Researcher: The target is a Roadblock/LAMTOR2 domain-containing protein from Malassezia: MASAVPRPGEAPDEAVQILAHLTQHRQVRGCVTLTTDGRVLWSGGAAFVAGEGEATDALERVVQFVRDMLDVVTRHVDEVEADDELSLLRVRTKKYELLVTPSQKYVLVVMQEPGSG

The starting design is an 85-residue minibinder: MDLRELIKEILRRDPDNPEDKEAIAYLIIFMLVLLIYEMWEDGSSSEEIREEVREIIREAMEKYEDSEEAQEDLEILEKFLEKLR

The predicted pose of the binder on its target:
Amino acid sequence: MASAVPRPGEAPDEAVQILAHLTQHRQVRGCVTLTTDGRVLWSGGAAFVAGEGEATDALERVVQFVRDMLDVVTRHVDEVEADDELSLLRVRTKKYELLVTPSQKYVLVVMQEPGSG
Amino acid sequence: MDLRELIKEILRRDPDNPEDKEAIAYLIIFMLVLLIYEMWEDGSSSEEIREEVREIIREAMEKYEDSEEAQEDLEILEKFLEKLR
Repeated sequence: MASAVPRPGEAPDEAVQILAHLTQHRQVRGCVTLTTDGRVLWSGGAAFVAGEGEATDALERVVQFVRDMLDVVTRHVDEVEADDELSLLRVRTKKYELLVTPSQKYVLVVMQEPGSG
Repeated sequence: MDLRELIKEILRRDPDNPEDKEAIAYLIIFMLVLLIYEMWEDGSSSEEIREEVREIIREAMEKYEDSEEAQEDLEILEKFLEKLR
């Protein structure tokens, strides 16, 4: 019996529900998953999604900021030590923290409170 | 680095303080959701996804055993995983 390939609409919908639940933590302002070419696959949390489900202005700014940082960092990380790769990029500012993990296919960005833990 | 490898690499590291540990735990949980999505997109069966992701969830539960919030989130993810068809 051949295995059916899961349909994208069903799995993304359930993934969106669990991601929406996880973004309700007090420390998490939002998360976004990007394809490597910068398209938003999914976004969640009050920082990135308005009450009507529309993307906020902050989402666009964070996506551009992350893409610019990754462009610079990934070009140079192996110049510090050969054959090295970026695994985690953390940016802590006065008002927020970004956690960025670039994988082969996706970039995950989580925006959190600035360490009030 | 592929996503599974990246998750394992981050799990291997120990943050120096409790606030960083909690932030990393949330990140790992989001990465596990993304791994489920990636395996689903690549044509893995629900059973294959459950088997592989459950093992990583258990590793994360052991790693973050002293975080009540991480344990709760990992349990939620485990329940989601069991409902995946």

How does it sit?

Modeller: Every structure and effect described here comes from computational prediction, not measurement. The binder's second helix lies across a target helix and sheet, with its F30 among target L19, L22, V28, C31, L108 and V110. At one end, binder D20 forms salt bridges with target R90 and R92; at the other, binder D42 pairs with target K105. The first helix touches target S87 and S103, and the fourth meets target I18 and H21.

Researcher: What do the binder swaps M31K, V33P and F80I do?

Modeller: This mutant underperforms in silico. M31 rested against target T101 and L108, whereas lysine only grazes S87 and T101. Proline keeps valine's contacts but may strain the helix, and I80 trades target E14 and I18 for Q17 and H21 as the binder shifts. The start remains the parent, the design we build on.

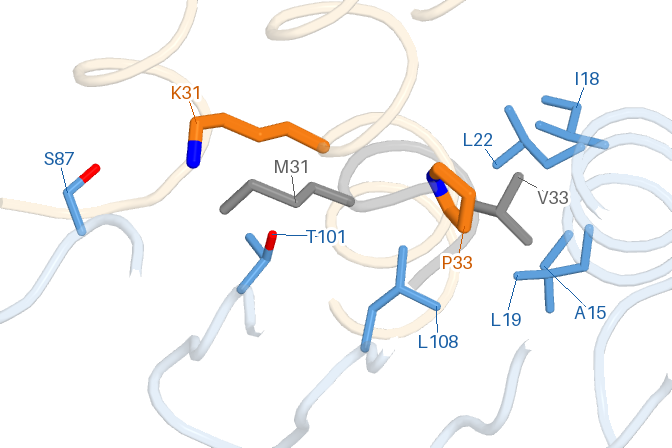
V33P and M31K near target I18, L19, T101 and L108, with old side chains gray, new ones orange and target residues blue. Each close-up shows one of several predicted models, with close polar atoms joined by dashes; the description keeps to bonds found in a majority of the models.

Researcher: And E19H with A23E?

Modeller: It comes out ahead in the prediction and becomes the parent. H19 hydrogen-bonds to the backbone of target G115, which glutamate only brushed. E23 keeps alanine's backbone bond to target Q112 and adds salt bridges to R90 and R92, plausibly outweighing repulsion from target E97. Either swap could be responsible.

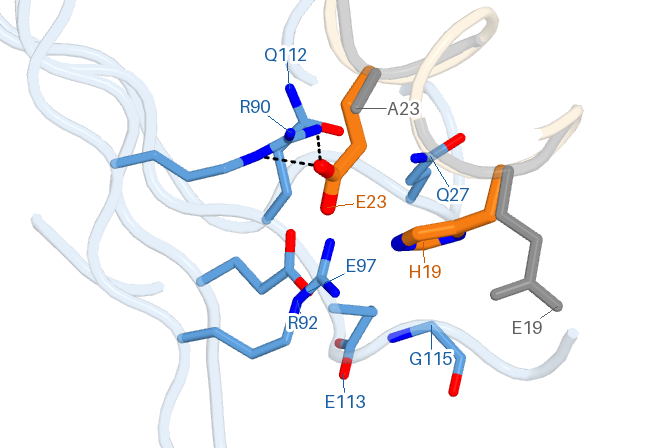
A23E and E19H near target R90, R92, Q112 and G115.

Researcher: What about Y26W, F30L and E38D?

Modeller: The mutant comes out behind in the prediction. W26 loses tyrosine's hydrogen bond to target H25, and L30 only skims the hydrophobic pocket that phenylalanine filled. D38 gains a salt bridge to target K105 and a hydrogen bond to Y106, apparently too little to compensate.

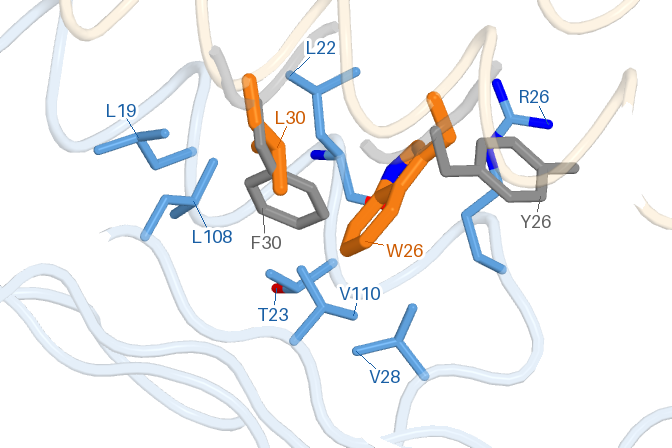
F30L and Y26W near target L19, L22, R26 and V110.

Researcher: How do D20P, D42E and L77T fare?

Modeller: They underperform in silico. Proline gives up the salt bridges to target R90 and R92, and E42 loses the one to target K105, although T77 sits closer against target I18. Lost charge pairing at both ends of the helix is a likely cost.

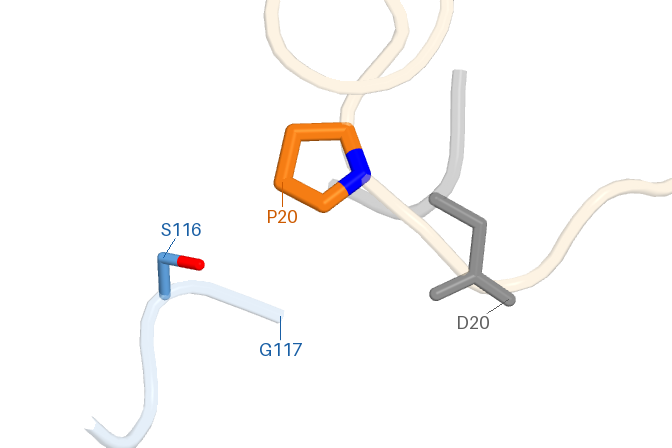
D20P near target S116 and G117, with the old binder laid onto the new pose.

Researcher: Suppose we take just Y26W and F30L?

Modeller: That comes out far behind the parent in the prediction. The binder moves, W26 leaves target H25 for L22 and R26, and L30 holds only target L108 and V110. The same pair did less badly alongside E38D, suggesting that aspartate helps in this background.

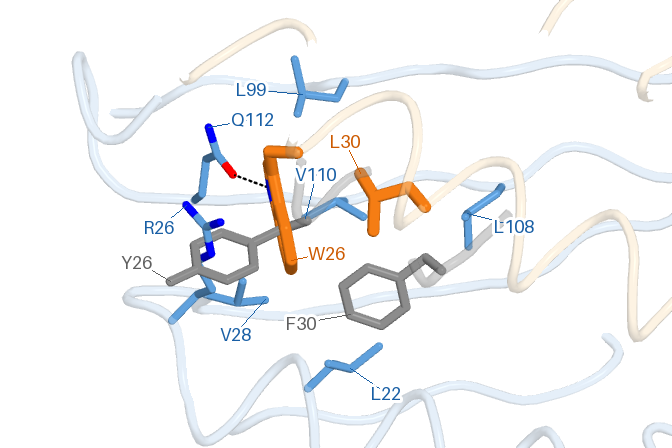
F30L and Y26W near target L22, R26, L108 and V110.

Researcher: Y26L with L27Y?

Modeller: In silico, it underperforms. Y27 reaches more of the sheet than leucine did and hydrogen-bonds to target T101. However, L26 cannot make tyrosine's bond to target H25, and binder M1 loses its backbone bond to target E85, losses that may outweigh the gains.

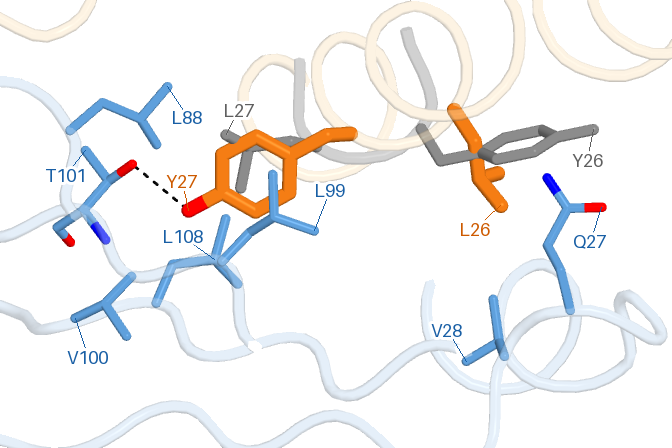
L27Y and Y26L near target V28, L88, L99 and T101.

Researcher: What happens with L3I, E23D and E69N?

Modeller: The prediction puts this mutant behind. The shorter D23 loses the salt bridges to target R90 and R92 yet stays near E97, probably keeping the repulsion without the attraction. I3 loosens against target S103, while N69 still meets target H25.

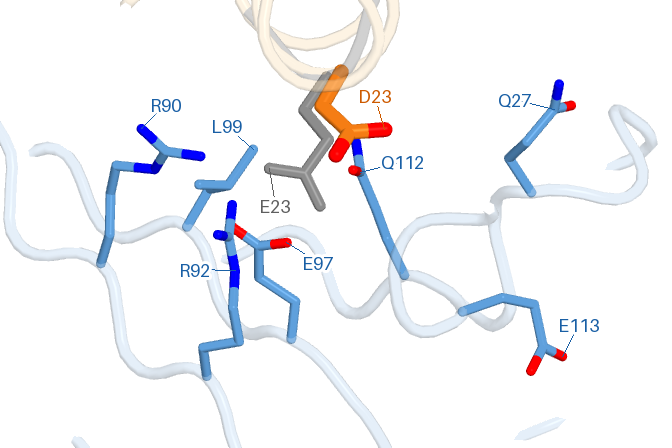
E23D near target R90, R92, E97 and Q112.

Researcher: And M31K with I76F?

Modeller: This pair underperforms in silico. K31 hydrogen-bonds to the backbone of target S87 but abandons methionine's contact with L108, and the binder repositions. F76 keeps target H21 and adds L22. A charged tip may suit methionine's nonpolar site poorly.

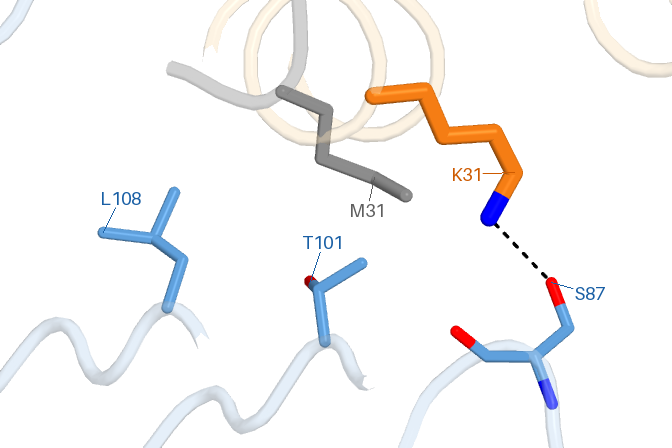
M31K near target S87, T101 and L108.

Researcher: What of Y37M and E38D?

Modeller: The mutant outperforms its parent in silico, so both swaps carry forward. Position 37 moves from target L41 and Y106 to A15. Where E38 simply lay against target K105 and Y106, D38 makes a salt bridge and a hydrogen bond, respectively. The shorter acid seems better placed, as it did earlier, though methionine may contribute.

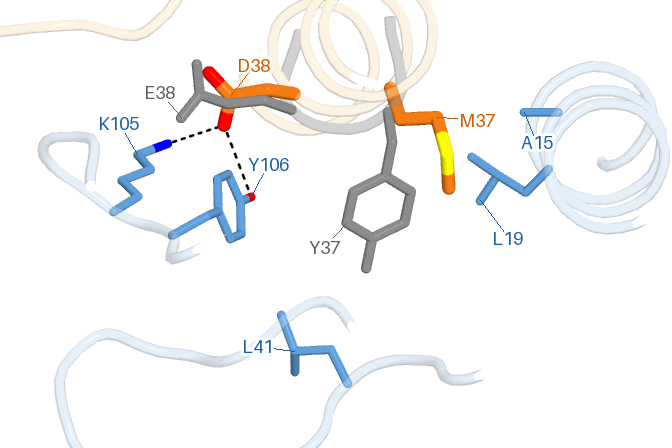
Y37M and E38D near target A15, K105 and Y106.

Researcher: How about M31K, L77I and K83R?

Modeller: They come out far behind in the prediction. Position 31 again loses target L108 as the binder shifts. I77 gains contact with target I18 and H21, but R83 drops the salt bridge that lysine made with target E14, possibly compounding the damage.

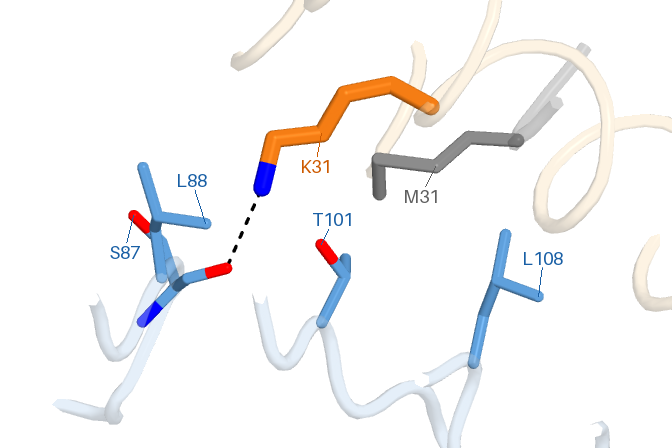
M31K near target S87, L88, T101 and L108.

Researcher: I76F and L84N?

Modeller: That mutant underperforms badly in silico. In the parent, I76 touches target I18 and H21, and L84 touches target A11. The mutant cannot be placed reliably, so there are no new contacts to explain the result.

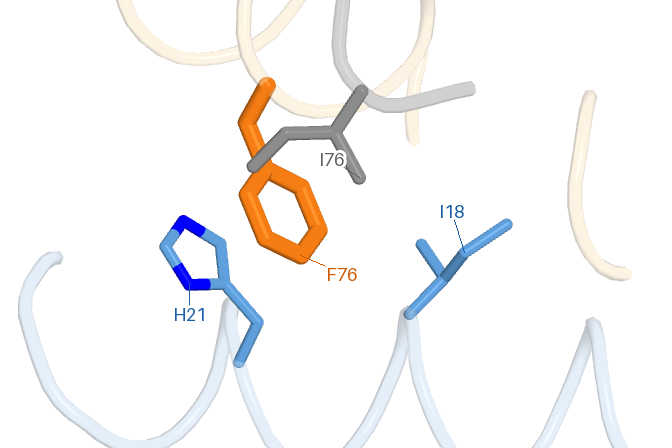
I76F near target I18 and H21.

Researcher: What do V33T, I76W and R85Q give?

Modeller: A mutant far behind in the prediction. T33 keeps target L19 and exchanges A15 for I18, W76 keeps isoleucine's partners, and Q85 loses a faint touch on target E10. These modest changes explain little, though a hydroxyl among nonpolar residues or tryptophan's bulk could be costly.

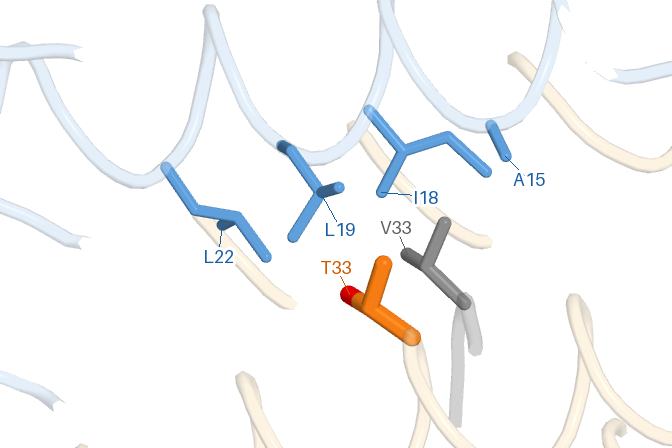
V33T near target A15, I18, L19 and L22.

Researcher: And E23A with F30L?

Modeller: It underperforms by a wide margin in silico. Alanine removes the salt bridge to target R90. L30 gains target L108 but loses L19 and V110. Both charge pairing and pocket filling probably suffer.

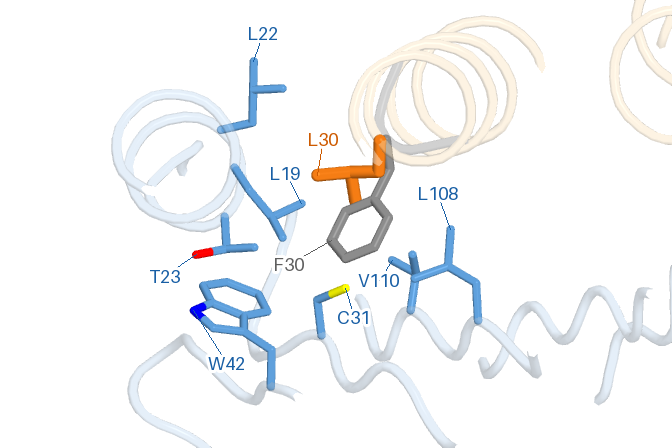
F30L near target L19, L22, C31, L108 and V110.

Researcher: D38E with E41R?

Modeller: The prediction has it about level, and the parent stays. E38 loses the salt bridge to target K105 and the hydrogen bond to Y106, while R41 just grazes that tyrosine. Either aspartate's bonds are dispensable here or arginine compensates.

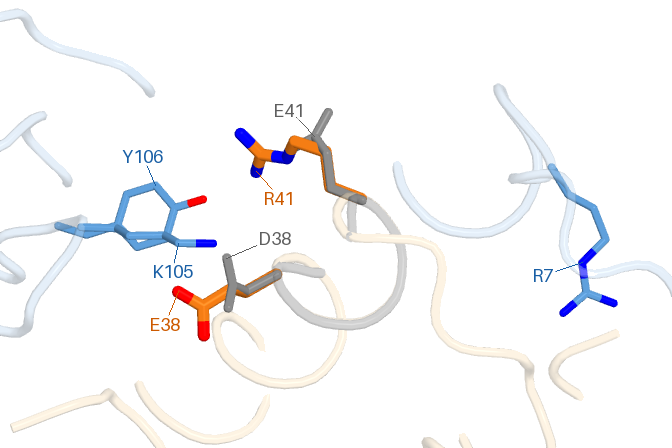
E41R and D38E near target R7, K105 and Y106.

Researcher: What about M31K and V33P together?

Modeller: They come out far behind in the prediction. The parent's M31 meets target T101 and L108, and its V33 meets target A15 and L19. No trustworthy placement emerges for the mutant; a charge and a helix breaker may together disrupt the central helix.

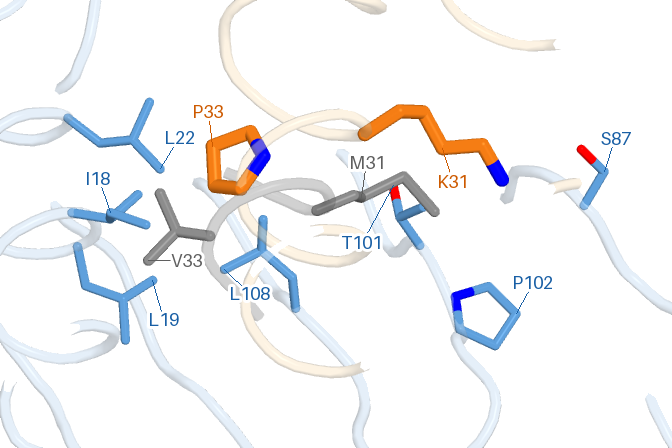
V33P and M31K near target I18, L19, T101 and L108.

Researcher: And S67V, E69Q and K79R?

Modeller: This mutant outperforms the parent in silico and replaces it. Positions 67 and 79 have no lasting target contact before or after, and Q69 stays against target H25 while losing glutamate's hydrogen bond. The contacts do not explain the gain.

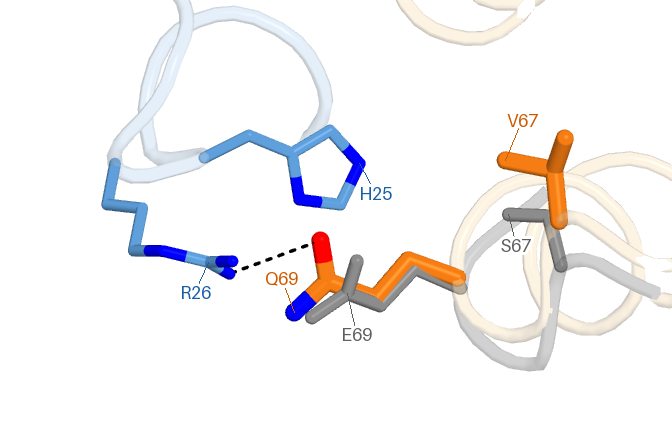
E69Q and S67V near target H25 and R26.

Researcher: Which design leads overall?

Modeller: The one carrying E19H, A23E, Y37M, E38D, S67V, E69Q and K79R. It comes out far ahead of the start in the prediction, with a confidently modelled interface: MDLRELIKEILRRDPDNPHDKEEIAYLIIFMLVLLIMDMWEDGSSSEEIREEVREIIREAMEKYEDVEQAQEDLEILERFLEKLR

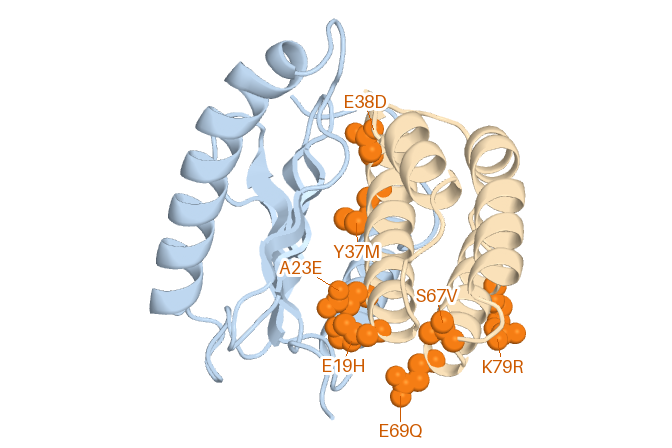
The final complex, with the target pale blue, the binder pale orange and side chains that differ from the start as orange spheres.

Researcher: So what does this target want from a binder?

Modeller: The predictions favor an unbroken helix with a nonpolar middle and acidic ends. Binder F30 fills the pocket around target L19, L22 and V110, flanked by binder L27, M31, V33, L34 and M37, with binder Y26 against target H25. Binder D20 and the long E23 face target R90 and R92, while binder D38 and D42 pair with target K105, though E38 is tolerated alongside R41. On the fourth helix, hydrophobic I76 and F80 cover target I18.

The swaps came in groups, so individual blame is uncertain. Still, the predictions disfavor binders with leucine at 30, lysine at 31, proline at 20 or 33, threonine at 33, a shorter side chain at 23, tryptophan or leucine at 26, or a bulky aromatic at 76.